A binder for this site has to cover greasy, largely helical surface while accommodating the charges around it. Tryptophans and leucines lie beside glutamates, aspartate and lysines, and burying the first group risks stripping water from the second without offering a polar partner in return. The target is an ANR family transcriptional regulator from Bradyrhizobium, possibly a single domain of it, and the binder is a 125-residue nanobody. All structures and outcomes here are a model's predictions, plausible but untested by experiment.

Target sequence: MKTKLSGKLSHYDKMAASAQQFFTEATACREEAARSLDQVDREGWLKLAREWTELALAAERGQIFRRE

Starting nanobody: QVQLQESGGGLVQPGSSLRLSCAASGFPFKFSFMHWVRQAPGKGPEWVSIIGPGGNITNYATSVKGRFSISRDNPSKTLYLQMNSLRPEDSAVYYCARSLSPLQMFEILRDNEYRGQGTQVTVSS

Predicted complex (target, then binder):
């Protein structure tokens, strides 16, 4: 079961995270994938890399972490 | 089977420090966002801090920023909260919690099977 902390999400809106920071996380995940000997771990890291990239692109388009 | 076990709380005086730990098992800790959440008696839960899977992205509630530091050790599947300059208003039961992925990093899983028993922090003069 998932629960959102609705009043607390405003703190996430003020994260100093940028598209560049998300791209850096994606790169780090690809490096972990390259070092992984286990296929399940490698696929897990590559999935995270893809999701970090999606966040970075959304941030560049102003679709997340926008302020009015 | 997801298990989270918090420890490190105690009764301390204002201005003291404590380090909380959270031992995790039963899920891919290294791929998860981890959080600290606290709940004082008679109040709703309050989000405290978040750390990303790689340990590089962190954030804090305004009330604790500059005093608390979140960290993690992925090999040992352990999450930490270093609490400095403790105040009476920091008194609460502290829980660790997880989120599953970057796209869902703000969605905390908080059912009874995914939350430990918590660790009590009491700051009193």
């Amino acid at each position: 079961m998932k629960t959102k902390l609705s009043g607390k999400l405003s703190h996430y809106d003020k994260m100093a995270a940028s598209a560049q920071q998300f791209f850096t996380e994606a790169t780090a995940c690809r490096e972990e994938a390259a070092r992984s000997l286990d296929q399940v771990d490698r696929e897990g890291w590559l999935k995270l890399a893809r999701e970090w990239t999606e966040l970075a692109l959304a941030a560049e388009r102003g679709q997340i972490f926008r302020r009015e | 089977q997801v298990q989270l076990q918090e420890s490190g709380g105690g009764l301390v005086q204002p201005g003291s420090s404590l380090r909380l730990s959270c031992a995790a098992s039963g899920f891919p800790f290294k791929f998860s966002f981890m959080h600290w959440v606290r709940q004082a008696p008679g109040k709703g839960p309050e989000w405290v801090s978040i750390i990303g899977p790689g340990g590089n992205i962190t954030n804090y509630a305004t009330s604790v920023k500059g005093r608390f530091s979140i960290s993690r050790d992925n090999p040992s599947k352990t999450l930490y909260l270093q609490m400095n300059s403790l105040r009476p208003e920091d008194s609460a039961v502290y829980y660790c919690a997880r989120s599953l992925s970057p796209l869902q990093m703000f969605e905390i899983l908080r059912d009874n099977e995914y939350r430990g028993q918590g660790t009590q922090v009491t700051v009193s003069s």

Residues are numbered sequentially along each chain, without an antibody numbering scheme. Mutations are always in the binder, and each variant is compared with the baseline, the best design up to that point.

At the start, the binder's CDR1 loop places K30 and F31 against target D41 and W45, and F33 against target W52. In CDR2, N56 and I57 meet the helix carrying target E25. In CDR3, S101, P102 and L103 gather around target E51, while residues 107 to 111 follow the target's lysine-rich N-terminus.

The first variant, L103→F in CDR3, gives a large predicted loss. The leucine rests against target E51, E54 and L55, whereas with phenylalanine the nanobody cannot be placed reliably. A rigid ring may fit poorly where a smaller, branched side chain sits comfortably.

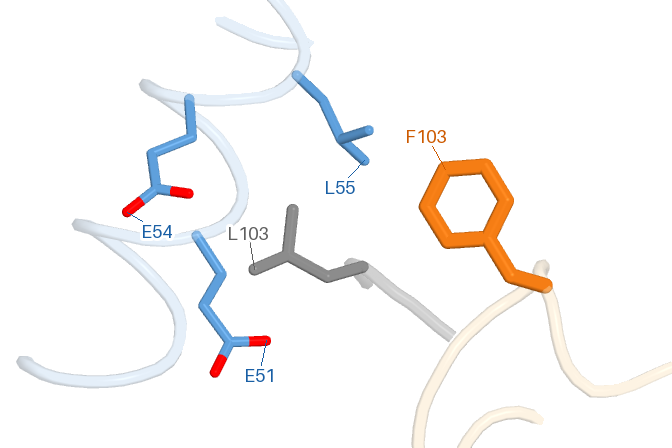
L103→F overlaid on the earlier pose near target E51, E54 and L55, with the old side chain gray, the new one orange and target residues blue. Dashes in these pictures mark polar contacts in a single prediction; the text follows the consensus of the predictions, so the two can differ.

G54→H, in CDR2, is predicted to be harmful. The glycine has no lasting contact with the target, and the histidine variant has no dependable binding position, so contacts do not explain the loss.

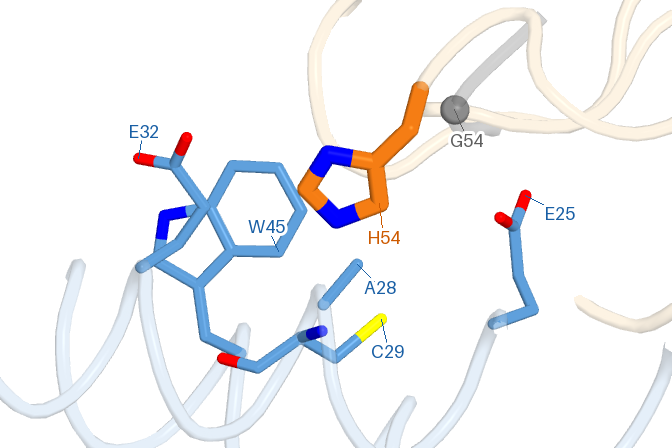
G54→H with target E25, A28, C29, E32 and W45.

In CDR1, F31→L brings a predicted loss. Phenylalanine covers target D41, G44, W45 and L48, and with leucine the arrangement of the complex becomes uncertain. Leucine is still hydrophobic, but this baseline may depend on the ring's broader surface.

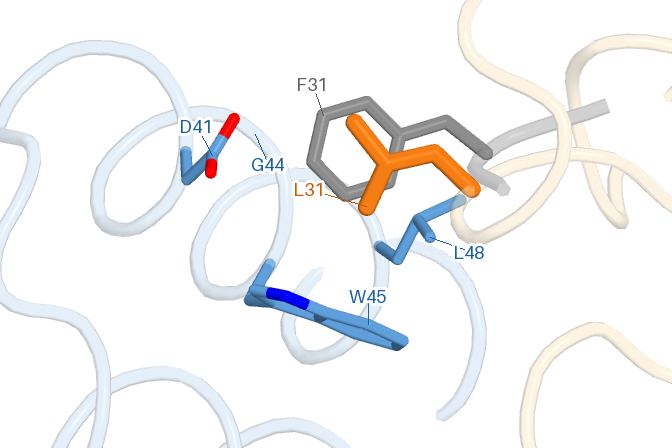
F31→L beside target D41, G44, W45 and L48.

R110→E reverses a charge in CDR3 and is predicted to be helpful. Arginine lies against target T3, while glutamate only grazes target K2 through L5. Elsewhere, binder N59 gains a hydrogen bond to the backbone of target K14. A negative charge plausibly suits the nearby lysines, since electrostatic attraction needs no tight contact. This variant becomes the baseline.

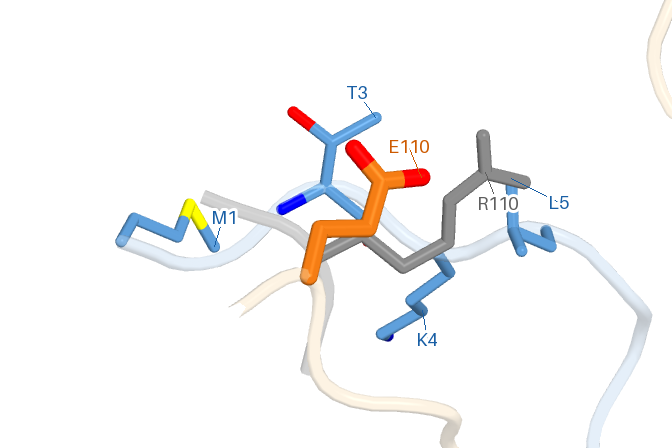
R110→E near target M1, T3, K4 and L5.

Combining F31→Y, P102→G and L103→F produces a large predicted loss. In the baseline, binder P102 nestles against target L48, E51 and W52, and F31 and L103 cover neighbouring patches. No trustworthy complex emerges for the variant. Glycine could loosen CDR3, but its effect cannot be separated from those of the two aromatic substitutions.

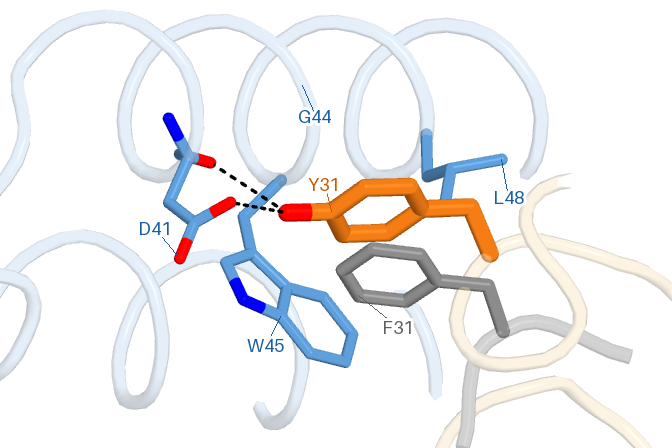
F31→Y with target D41, G44, W45 and L48.

L103→F alone, now on the baseline carrying E110, is predicted to be very harmful. Here the leucine adds a backbone hydrogen bond with target E51 to its packing, and phenylalanine again leaves the docking unresolved. The charge reversal at 110 does not make the ring acceptable.

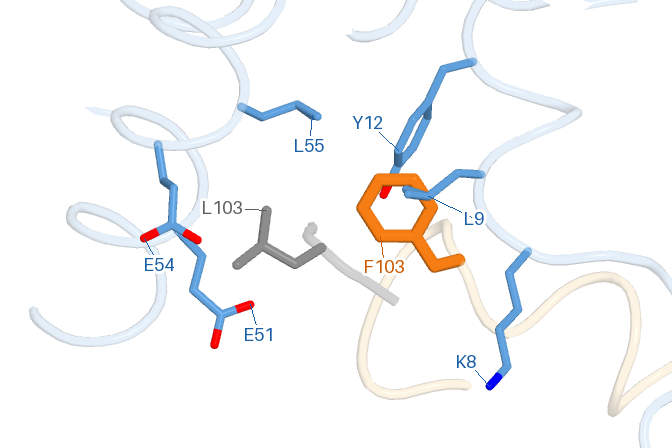
L103→F overlaid on the earlier pose, with target residues including E51, E54 and L55.

The CDR3 mutations P102→V, L103→Y and L109→A together give a large predicted loss. Valine keeps target E51 and W52 but exchanges L48 for L55. Tyrosine hydrogen-bonds to target E54 and gives up leucine's contact with L55, while alanine merely brushes target T3. Binder S101 loses its hydrogen bond to target E51, and binder N59 lets go of target K14 and M15. A new hydrogen bond can thus come with the loss of existing ones.

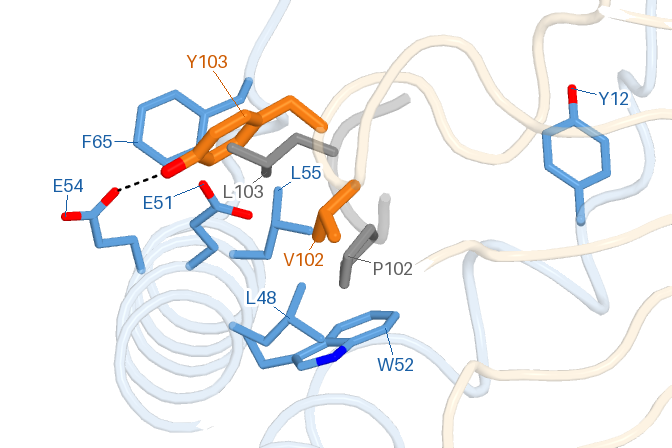
P102→V and L103→Y among target L48, E51, W52, E54 and L55.

G52→S in CDR2, with I108→V and the reversion E110→R in CDR3, is predicted to be strongly harmful. Serine gains contact with target W52, but positions 108 and 110 lose their faint touch on the target's N-terminus. The nanobody shifts, separating K30 from target W45, F31 from target D41 and P102 from target L48. Undoing the helpful charge reversal probably contributes.

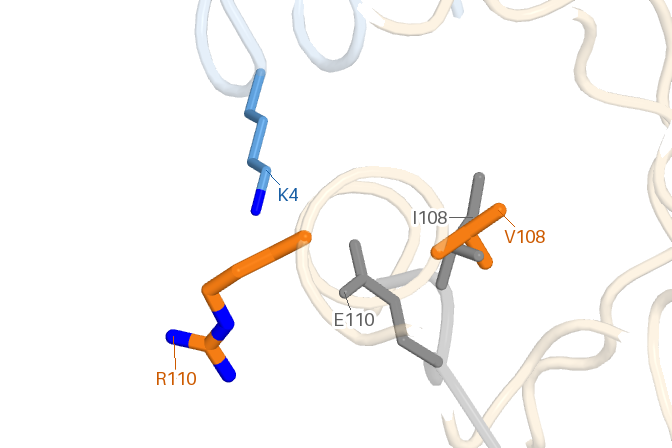
E110→R and I108→V near target K4, with the old binder overlaid on the new pose.

I50→F, in CDR2, is a predicted loss. The ring presses against target M15, which isoleucine hardly reaches, and binder F33 picks up target L48. However, the binder moves, losing K30's packing on target W45, I57's on target F22 and the S101 hydrogen bond to target E51. Filling one gap appears to unseat other parts of the interface.

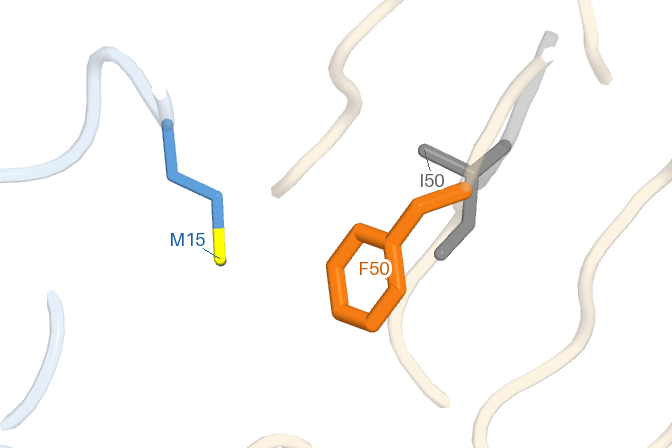
I50→F beside target M15.

A variant carrying F31→L, I108→V and E110→D shows a large predicted loss. Binder F31 has broad contacts in the baseline and the other two only glancing ones, but the variant settles into no reliable position. Each mutation shrinks a side chain while keeping its general character, so even conservative changes can be costly.

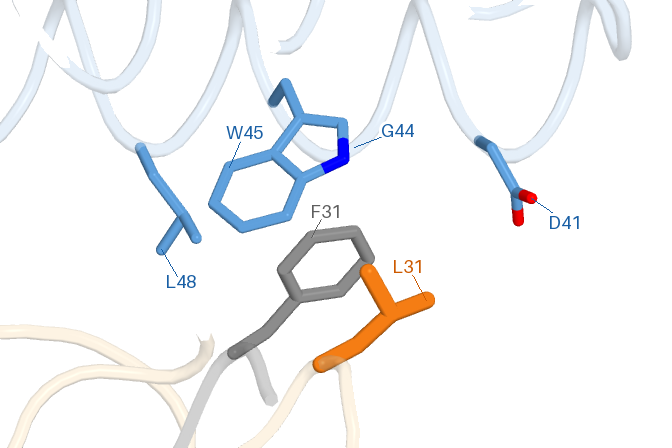
F31→L near target D41, G44, W45 and L48.

D111→Q, in CDR3, is predicted to be very harmful. In this baseline the aspartate forms a salt bridge with target K2. Neutral glutamine cannot replace that charge pair, and the model finds no convincing complex. Together with R110→E, this suggests that the target's N-terminus favors acidic partners.

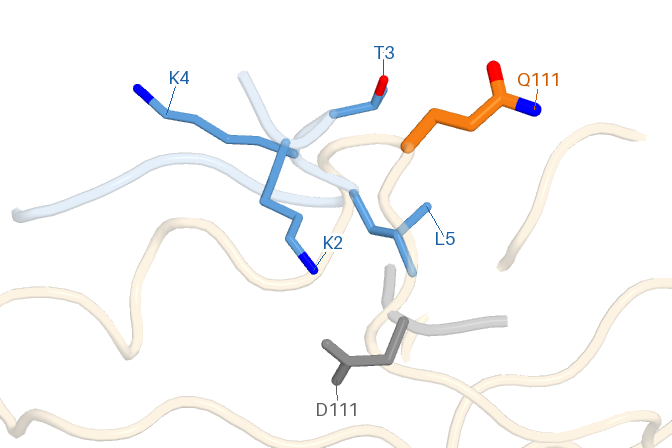
D111→Q overlaid on the earlier pose, with target K2, T3, K4 and L5.

F31→L, G54→R and I108→V, one in each CDR, together yield a predicted gain. Where glycine scarcely reaches target E25, arginine forms a salt bridge with it and lies against target A28 and W45. Leucine keeps target G44, W45 and L48 but drops D41, and valine settles onto target L5.

Arginine's long hydrocarbon stem and charged tip suit such a mixed surface, which could explain why the shorter, mostly neutral histidine fares differently. Since F31→L is harmful alone on the starting design, R54 is a plausible source of the gain, but no variant isolates it. All three mutations join E110 in the new baseline.

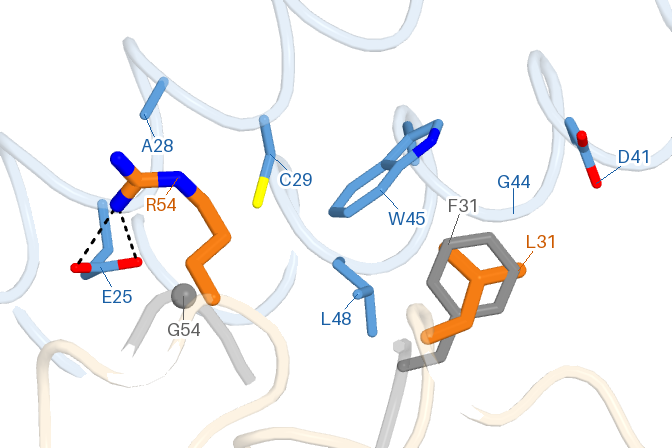
F31→L and G54→R with target E25, A28, D41, G44, W45 and L48.

On its own, P102→V is predicted to be harmful. Valine retains target E51 and W52 and makes a backbone hydrogen bond to E51, but loses target L48. Its neighbours S101 and L103 both lose their hydrogen bonds to that glutamate. Proline's ring restricts the backbone, which may hold those neighbours in position.

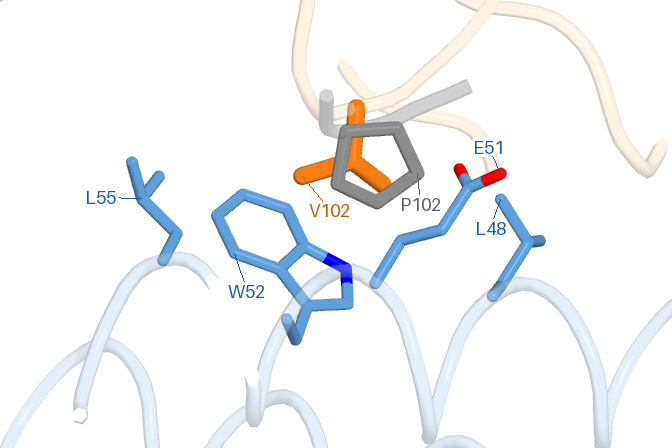
P102→V among target L48, E51, W52 and L55.

F33→T, in CDR1, leads to a predicted loss. Phenylalanine sits against target W52, which the small, polar threonine only skims. Binder I50 gains contact with target M15 and binder E110 pairs with target K8, but K30 leaves target W45, and N56 and L103 lose their hydrogen bonds. The aromatic contact seems to support its surroundings.

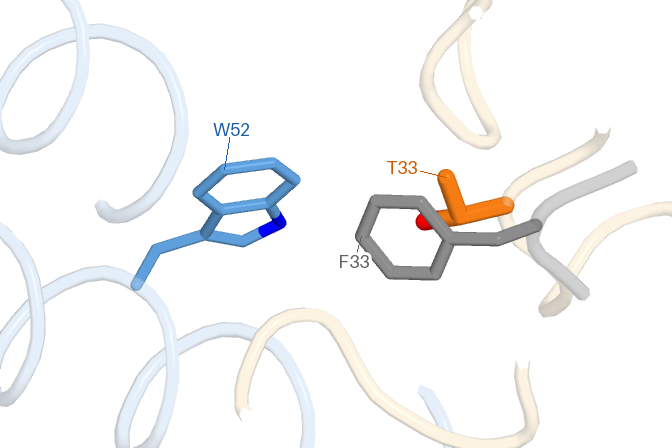
F33→T beside target W52.

Changing the charges of CDR3 with S101→E, L103→E and E107→R is predicted to be harmful. Position 101 trades a hydrogen bond to target E51 for a negative charge close beside it, and neither E103 nor R107 holds a steady contact. As the binder shifts, P102 leaves target L48 and M105 leaves target W52. Repulsion from this acidic helix is a likely contributor.

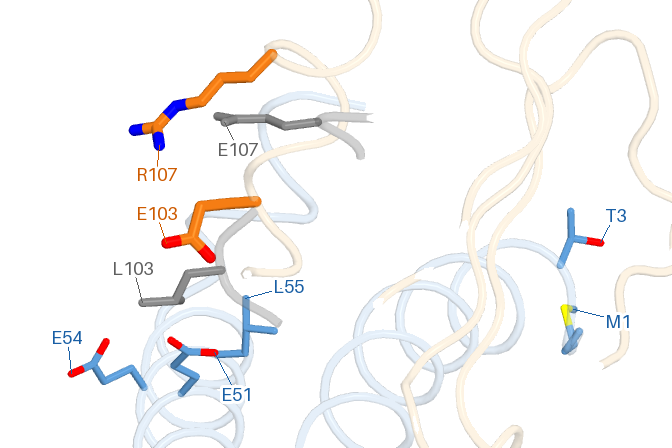
L103→E and E107→R with target M1, T3, E51, E54 and L55.

L31→K, L103→Y and M105→V add up to a large predicted loss. Lysine makes a salt bridge with target D41, but binder K30 loses its own. In the repositioned complex, tyrosine leaves target E51 and E54 for K8 and H11, and valine meets target H11 instead of methionine's partners, M15 and W52. Binder R54 comes off target W45, and S101 loses its hydrogen bond. The new contacts apparently fail to repay those displaced.

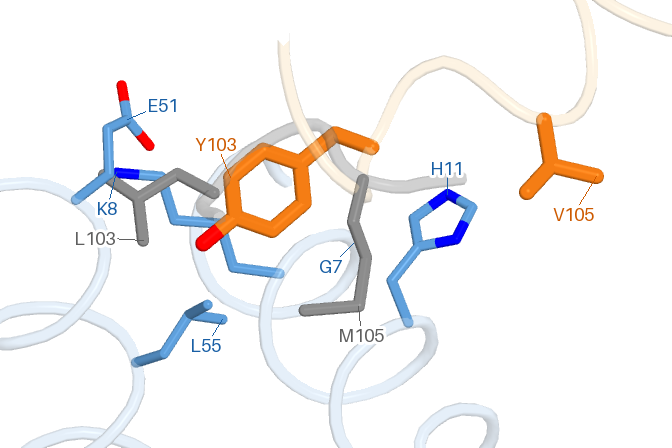
L103→Y and M105→V near target K8, H11, E51 and L55, with the old binder overlaid on the new pose.

V108→F, in CDR3, gives a predicted loss. Both side chains touch target L5, but with the ring the binder shifts. F106 gains target L55, while P102 loses target L48 and the hydrogen bonds from N56 and L103 disappear. The extra bulk may lever the loop out of place.

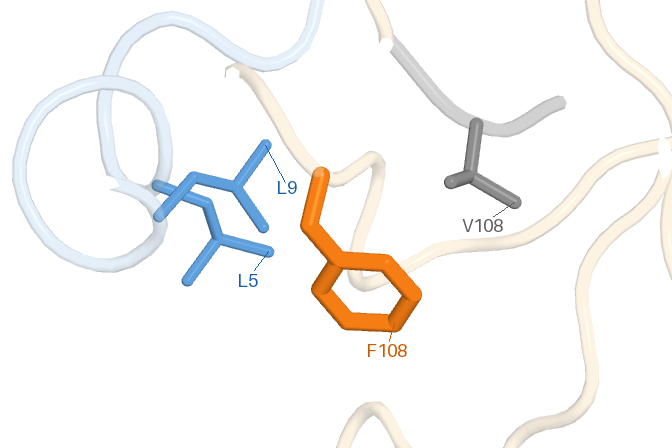
V108→F near target L5 and L9, with the old binder overlaid on the new pose.

The best design overall carries F31→L, G54→R, I108→V and R110→E. It represents a large predicted gain over the start, although confidence in its modelled interface is only moderate.

Final nanobody: QVQLQESGGGLVQPGSSLRLSCAASGFPFKLSFMHWVRQAPGKGPEWVSIIGPRGNITNYATSVKGRFSISRDNPSKTLYLQMNSLRPEDSAVYYCARSLSPLQMFEVLEDNEYRGQGTQVTVSS

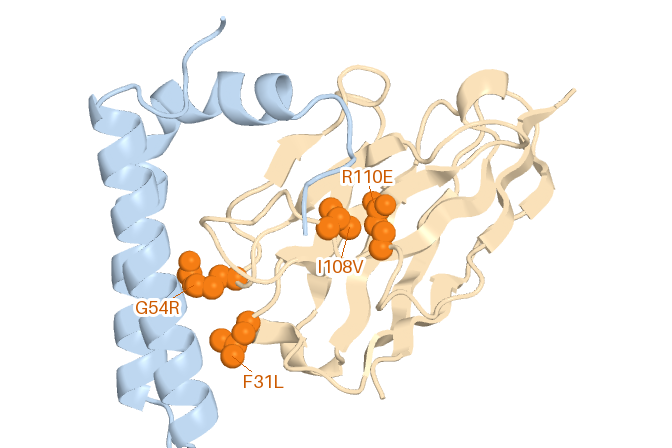
The whole final complex, with the target pale blue, the binder pale orange and side chains that differ from the start as orange spheres.

The predictions favor a binder that covers target W45, L48, W52 and L55 with well-fitted hydrophobic side chains: an aromatic ring at 33, proline at 102 and leucine at 103. Position 31 takes phenylalanine, or leucine when accompanied by R54 and V108. Binder I57, M105 and F106 extend this cover toward target F22, M15 and Y12, though their individual importance is untested.

Around that core, the predictions favor complementary polar groups: K30 opposite target D41, R54 and N56 at target E25, and a small hydrogen-bond donor at 101 for target E51. Acidic residues at 110 and 111 appear to suit the target's N-terminus, although neither holds a steady contact in the final model. The changes to avoid are aromatic bulk at 50, 103 or 108, negative charge beside target E51 and E54, and any local contact gained by displacing the rest of the interface.